Client: What is the starting design, and how does it sit on its target?

The target is a MobA-like NTP transferase domain-containing protein from Rhodobacterales, possibly just one domain of it: MRGGDKCLELVGGVPLLRVLVDRAAAIGWDVAVTLRPGSERRQHLDTSTTRVVEVSDADAGMAASFRALSGIEGPLMVCLGDMPEIETADMETLIAAYDGTAPVRATAQDGTPGQPVIFPPGLVAAMARLEGDKGAQGLLKAHPPRLVPLPGQRAITDLDTPEAWSEWRARTGIRN

The starting design is a 76-residue minibinder: MSEFNLSVKEFKEKKKENPESVFPVLAVVRDEDGEPVKYKVVKIFAESLEEAKKLLEENGYELVRVLDGAYFAIMS

Predicted complex (target, then binder):
């Protein structure tokens, strides 16, 4: 992502990060976004309705983002900011599978584990102790999630290079 | 004064003003064989949960459960 910001690539004229925030917000739950301090991404958010969670030690890997989220009191659906195919209906499908006990994790149609993931409140609190570069992988290994297949490849399609974006636009016909 | 399927803005405004009359629910649409076709989160303004359930049914939905507060996090 050296030339541009993958989370600010346009989807129908709207930065991807904002598209994903709006898709999540449509459900009516509160939305938080993790950002590095001083991130350009902040100016594309409505901070009167979207909570910004700053992650000052982002160089320590994904665990830092999870630790920053550990203060949220409630079940938490974690979505990545570079997955343009995740829709509100996919989030609703995961919510339907969540019964309050085990995490819920989306998979590709073939069962390959992906995102989003719903964490029960106790596991959100446990994020405070995550370290290293594996994100929440240890929590999910210790607390096996209910797996929920989503159509096609949407749960594993993250676009993190200009080449991946170009290939995706060619395949889907979705304009910037 | 009941309202089916509030917009997000309406939901948040009414929740501040009348929290006891706002019902965020998970609802399901089923086919003729009883299989779930679609799940949807619906925000309803109503005098009671019983009234909200009737409004769902009138609009082709079946109540699955009332949703508690929760969060989304977009990791960017």
């Amino acid at each position: 992502m050296r030339g541009g910001d993958k989370c600010l690539e346009l989807v129908g004229g709207v930065p991807l990060l904002r598209v994903l925030v709006d898709r999540a917000a449509a459900i009516g739950w509160d939305v938080a976004v993790t950002l590095r301090p001083g991130s350009e991404r902040r100016q594309h958010l409505d901070t009167s309705t979207t909570r910004v969670v700053e992650v000052s030690d982002a160089d320590a890997g994904m665990a830092a983002s999870f630790r920053a989220l550990s203060g949220i009191e409630g079940p938490l659906m974690v979505c990545l900011g570079d997955m343009p195919e995740i829709e509100t209906a996919d989030m609703e499908t995961l919510i339907a599978a969540y019964d309050g006990t085990a995490p819920v994790r989306a998979t590709a149609q073939d069962g390959t584990p992906g995102q989003p993931v719903i964490f029960p409140p106790g596991l959100v609190a446990a994020m405070a102790r995550l370290e290293g570069d594996k994100g929440a992988q240890g929590l999910l290994k210790a607390h096996p999630p209910r797996l929920v297949p989503l159509p096609g490849q949407r749960a594993i399609t993250d676009l993190d290079t200009p080449e991946a974006w170009s290939e995706w636009r060619a395949r889907t016909g979705i304009r910037n | 004064m009941s309202e089916f399927n509030l917009s997000v803005k309406e939901f948040k405004e009414k929740k501040k003003e009348n929290p006891e009359s706002v019902f965020p629910v998970l609802a399901v649409v089923r086919d003729e064989d009883g299989e779930p076709v679609k799940y949807k989160v619906v925000k309803i303004f109503a005098e009671s949960l019983e009234e909200a359930k009737k409004l769902l049914e009138e609009n082709g939905y079946e109540l699955v459960r009332v949703l508690d507060g929760a969060y989304f996090a977009i990791m960017s």

Consultant: All structures and binding effects here are computed, not measured. The binder's last strand, Tyr71 to Met75, hydrogen-bonds between two target strands, around Ala32 and Met77, with its side chains among hydrophobic residues. The binder's other strands meet the target helix carrying Glu92 and Ala96, while its first helix rests near target Gly28. Each round is compared with the baseline, the best design so far.

Client: Do F11Y and K40L together weaken the binder's hold?

Consultant: Yes, the predicted hold is reduced. Binder Tyr11 lies against target Gly28 as phenylalanine does, and position 40 only grazes target Glu92 either way. Binder Ala70 loses its backbone hydrogen bond to target Asp30, but neither change can be singled out.

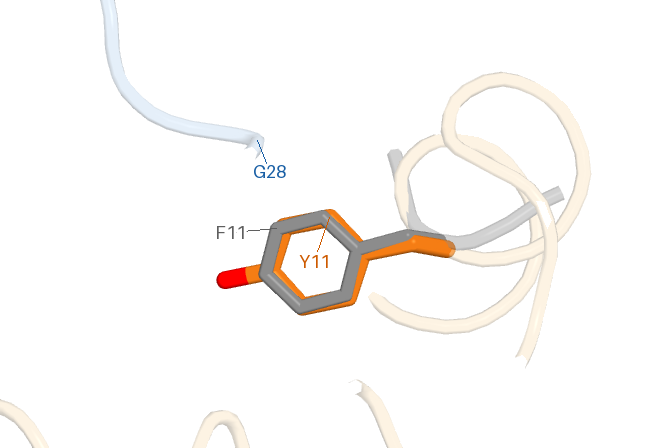
F11Y beside target Gly28, with the old side chain gray, the new one orange and target residues blue. The close-ups each come from a single predicted structure, whose polar contacts are dashed; only those that persist from model to model count as bonds in the text.

Client: Characterise the effect of F11K.

Consultant: Very unfavourable: predicted binding suffers greatly. The ring against target Gly28 gives way to a flexible, charged chain, and the binder can no longer be placed reliably. The ring may support the interface or the binder's own fold.

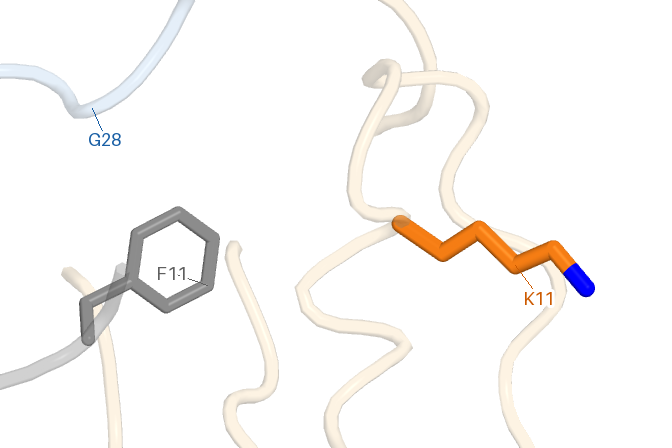
F11K near target Gly28, with the variant laid onto the earlier design's pose.

Client: How would a version with F72Y and S76G compare?

Consultant: Its predicted affinity is lower. Binder Tyr72 loses phenylalanine's contacts with target Val31 and Met91. Binder Gly76, lacking a side chain, gives up target Leu17 and some hydrogen bonding to Thr34. Either loss could matter.

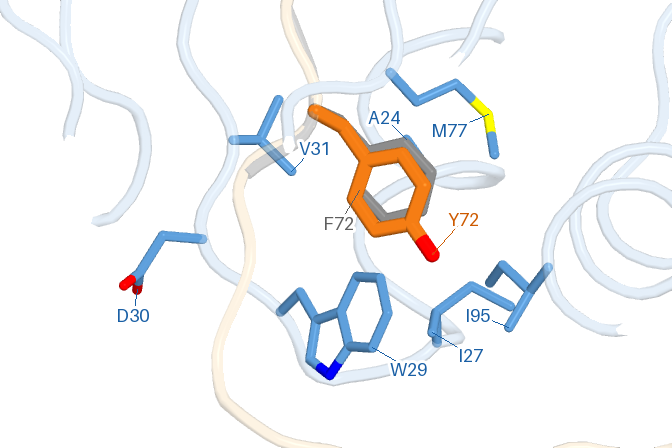
F72Y among target Ala24, Ile27, Trp29 and Met77.

Client: Are V8I and A70D bad news?

Consultant: Yes, predicted binding falls. Binder Ile8 keeps target Ala26 but loses Gly28. Binder Ala70 nestles against target Trp29 and Pro75, whereas aspartate only brushes them. A charge probably suits that nonpolar patch poorly, though its effect is not isolated.

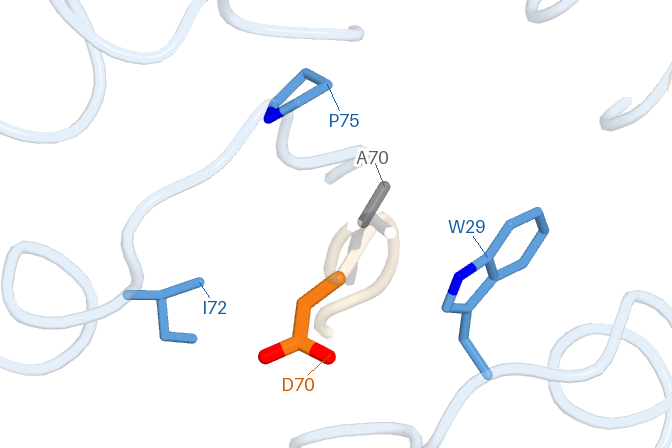
A70D near target Trp29, Ile72 and Pro75.

Client: Do K12N and F72L loosen the hold?

Consultant: No, the predicted hold is about the same, and the baseline stays. Binder position 12 goes from marginal contact to nothing steady. Binder Leu72 loses target Ile27, Trp29 and Val31, but keeps Ala24, Met77 and Met91 and adds Cys79. Another hydrophobic side chain seems tolerable here.

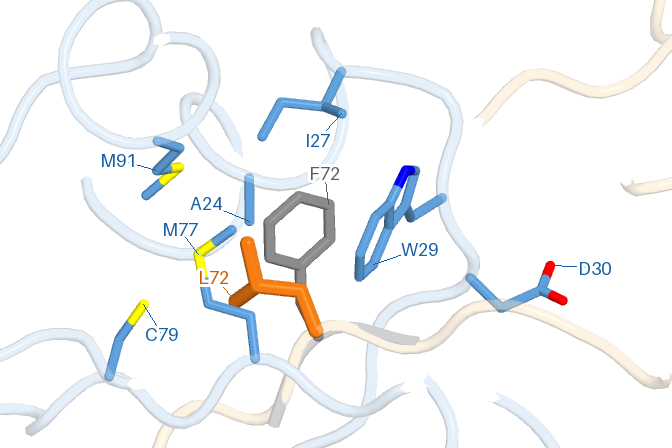
F72L among target Ala24, Met77, Cys79 and Met91.

Client: What is the effect of L26D?

Consultant: Strongly unfavourable for predicted binding. Binder Leu26 rests on target Ala96, whereas aspartate hydrogen-bonds to target Trp29, and binder Val41 loses its backbone bond to target Glu92. The new bond apparently cannot repay putting a charge in a nonpolar spot.

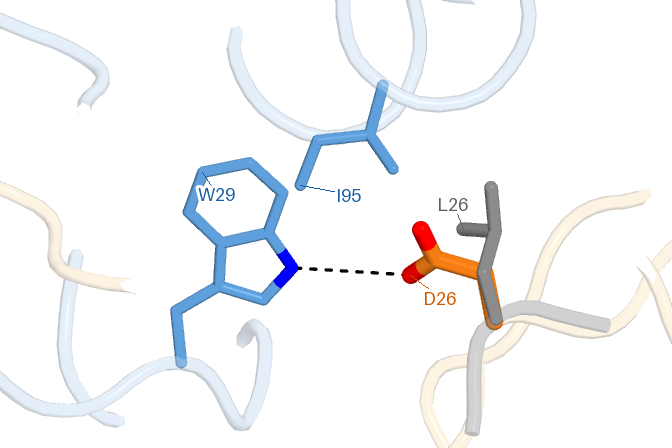
L26D near target Trp29 and Ile95, with the old binder laid onto the new pose.

Client: How would K43Q with I74V compare?

Consultant: Predicted affinity is much lower. Binder Gln43 keeps the hydrogen bond to target Ile27's backbone but loses the one to Ala26. Binder Val74, a carbon shorter than isoleucine, retains target Leu17 but loses Leu20, Val33 and Cys79. An underfilled pocket is plausible, though both changes may contribute.

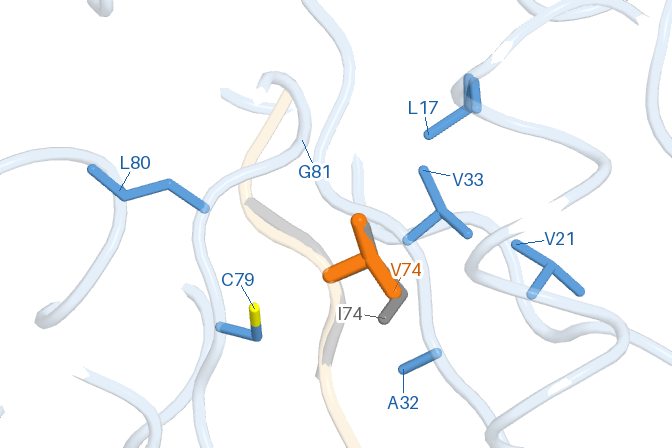
I74V among target Leu17, Val33 and Cys79.

Client: Are L26I and D68V bad news?

Consultant: No, they are good news for predicted binding, and both enter the baseline. Binder Ile26 extends its contact from target Ala96 to Glu92 and Ile95. Binder Asp68 only skims target Trp29, whereas valine settles on target Pro75. Binder Lys40 also gains a salt bridge to target Glu92, and binder Leu67 reaches target Ile95. Broader nonpolar contact probably helps, but the credit cannot be divided.

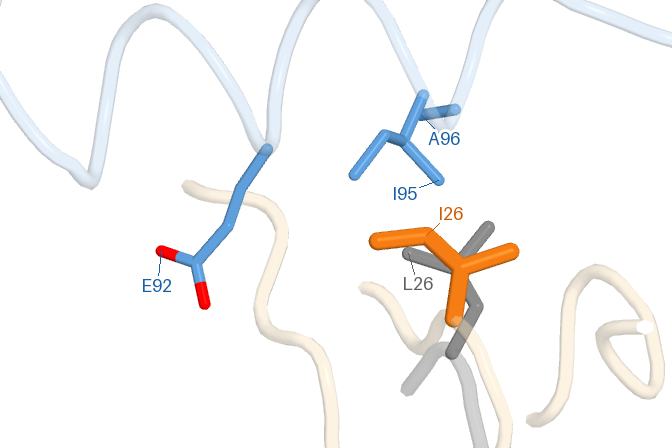
L26I against target Glu92, Ile95 and Ala96.

Client: Does I26H reduce the hold?

Consultant: Yes, sharply, in the prediction. Binder His26 still touches target Ile95 and Ala96, but its contact with Glu92 disappears, as do the bonds that binder Lys40 and Val41 make there. A flat, polar ring seems to fit this helix poorly.

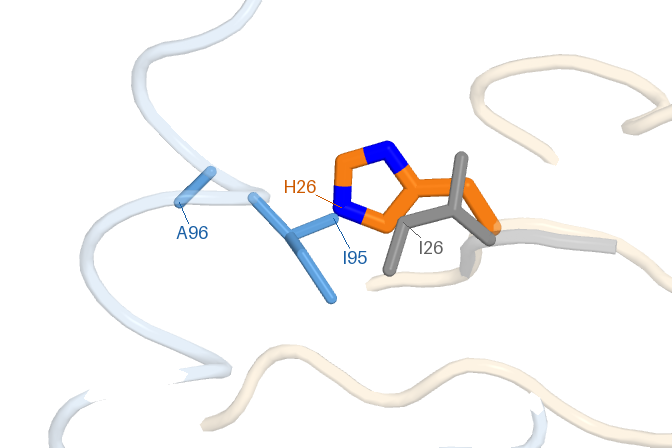
I26H near target Ile95 and Ala96, with the old binder laid onto the new pose.

Client: Characterise F72Y on its own.

Consultant: Very unfavourable for predicted binding. Binder Tyr72 gains target Cys79 but loses Trp29 and Val31, and binder Lys40's salt bridge goes. Tyrosine adds only a hydroxyl, so burying that polar group is the likely cost.

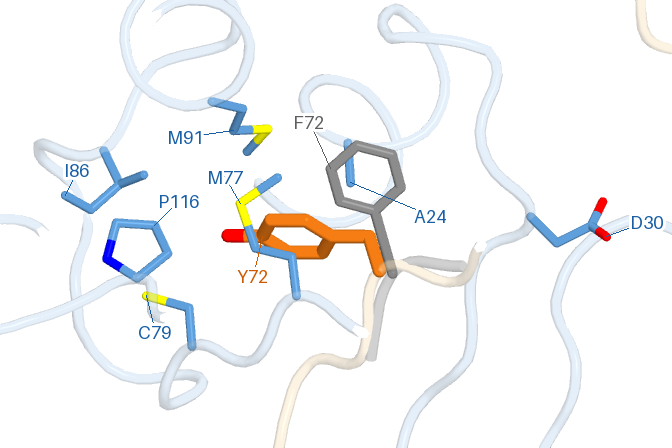
F72Y among target Ala24, Met77, Cys79 and Met91.

Client: How would an R65M version compare?

Consultant: Its predicted affinity is far lower. Binder Arg65 hydrogen-bonds to the backbone of target Ile95 and Tyr98, while methionine merely leans on target Tyr98 and Asp99. Carbonyls at a helix's end welcome a positively charged donor, which probably explains the loss.

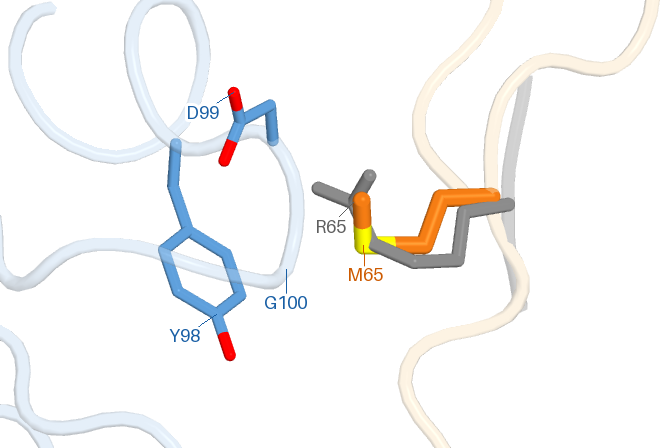
R65M near target Tyr98 and Asp99, with the old binder laid onto the new pose.

Client: Are I26V and A73M bad news?

Consultant: Yes, predicted binding drops steeply. Binder Val26 retains only target Ala96. Binder Met73 leaves target Leu69 and Leu76 for the pocket around Ala24 and Met91, losing its backbone bonds to Met77 and Cys79. That suggests a displaced strand, though the shorter valine may also hurt.

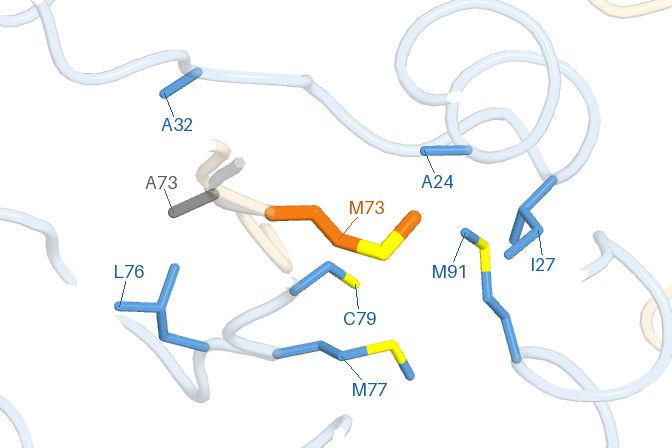
A73M among target Ala24, Met77, Cys79 and Met91.

Client: Do I26Q and L67K weaken the hold?

Consultant: Yes, the predicted hold is much weaker. Binder Gln26 hydrogen-bonds to the backbone of target Ile95 and Ala96 but stops packing against Ile95 and Glu92. Binder Lys67 trades target Ile95 for Trp29. Both changes withdraw nonpolar contact from that isoleucine, a plausible shared cause.

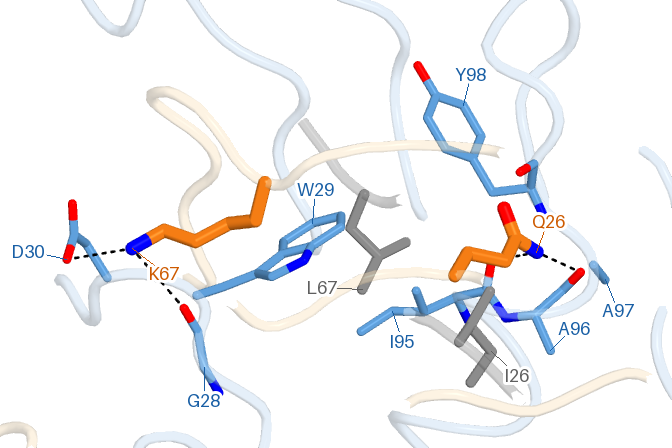
I26Q and L67K near target Trp29, Ile95 and Ala96.

Client: What is the effect of K40P?

Consultant: Strongly unfavourable for predicted binding. Binder Lys40's salt bridge to target Glu92 becomes a faint touch, and binder Val68 leaves target Pro75. Proline also lacks a backbone NH and may distort the strand, so charge need not be the whole explanation.

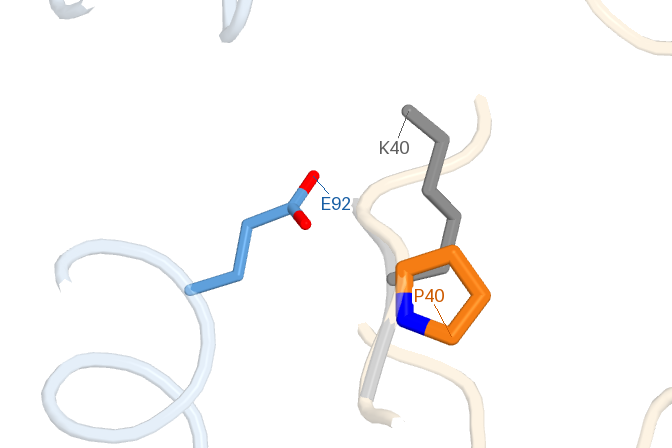
K40P beside target Glu92.

Client: How would S76I compare?

Consultant: Predicted affinity is lower. Binder Ser76 hydrogen-bonds to target Thr34 and Arg41 and touches Leu17. Isoleucine keeps only packing against Arg41, suggesting that this end suits a small hydrogen-bonding side chain.

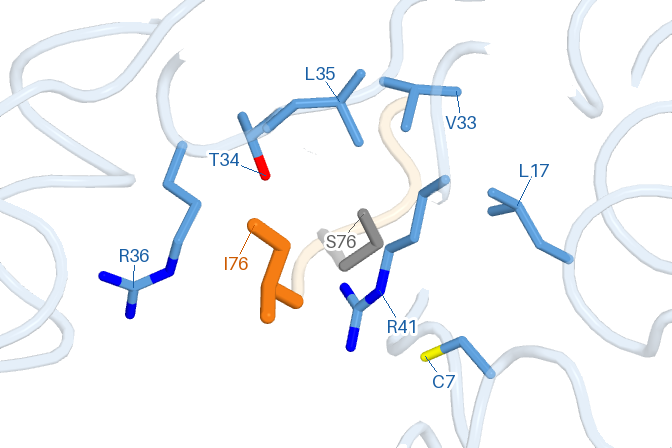
S76I near target Leu17, Thr34 and Arg41.

Client: Is A70L bad news?

Consultant: No, predicted binding improves, and it joins the baseline. Binder Leu70 keeps target Pro75 and exchanges Trp29 for Leu76 and Ile95. Binder Phe11 and Pro24 now meet target Trp29, although binder Val68 loses target Pro75. The larger side chain probably fills nonpolar space that alanine leaves open.

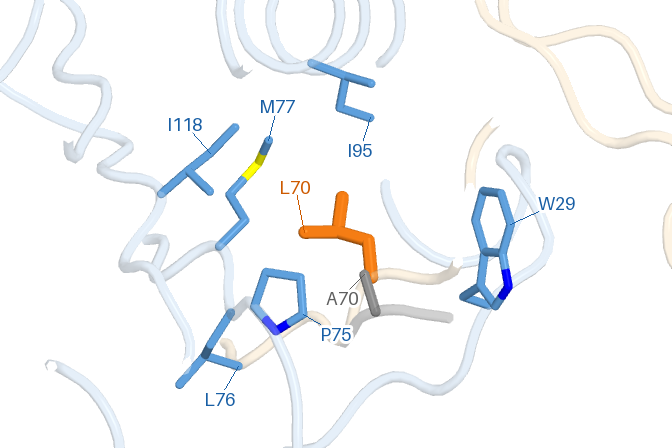
A70L among target Trp29, Pro75, Leu76 and Ile95.

Client: Which design is best overall?

Consultant: The one carrying L26I, D68V and A70L. It is predicted to bind far better than the start, with a confidently modelled interface.

Its sequence is: MSEFNLSVKEFKEKKKENPESVFPVIAVVRDEDGEPVKYKVVKIFAESLEEAKKLLEENGYELVRVLVGLYFAIMS

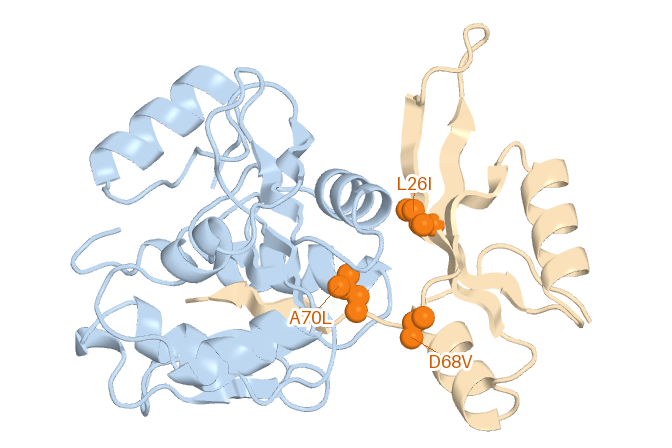
The final complex, with the target pale blue, the binder pale orange and side chains that differ from the start as orange spheres.

Client: What does this target want from a binder?

Consultant: The predictions favor a strand at binder positions 71 to 75, hydrogen-bonded to the target on both edges. Position 72 suits phenylalanine, or perhaps leucine. Small Ala73 and pocket-filling Ile74 look worth keeping, though each is only varied alongside another change, and Ser76 supplies a small polar end.

Around target Pro75, Ile95 and Ala96, they favor aliphatic side chains: binder Leu70 most clearly, with Ile26 and Leu67. Binder Phe11 covers target Gly28 and Trp29, binder Arg65 bonds to the backbone at the target helix's end, and binder Lys40 pairs with target Glu92.

They argue against charged or polar groups at binder position 26, lysine at 11, proline at 40, methionine at 65, tyrosine at 72 and isoleucine at 76, and more tentatively against aspartate at 70.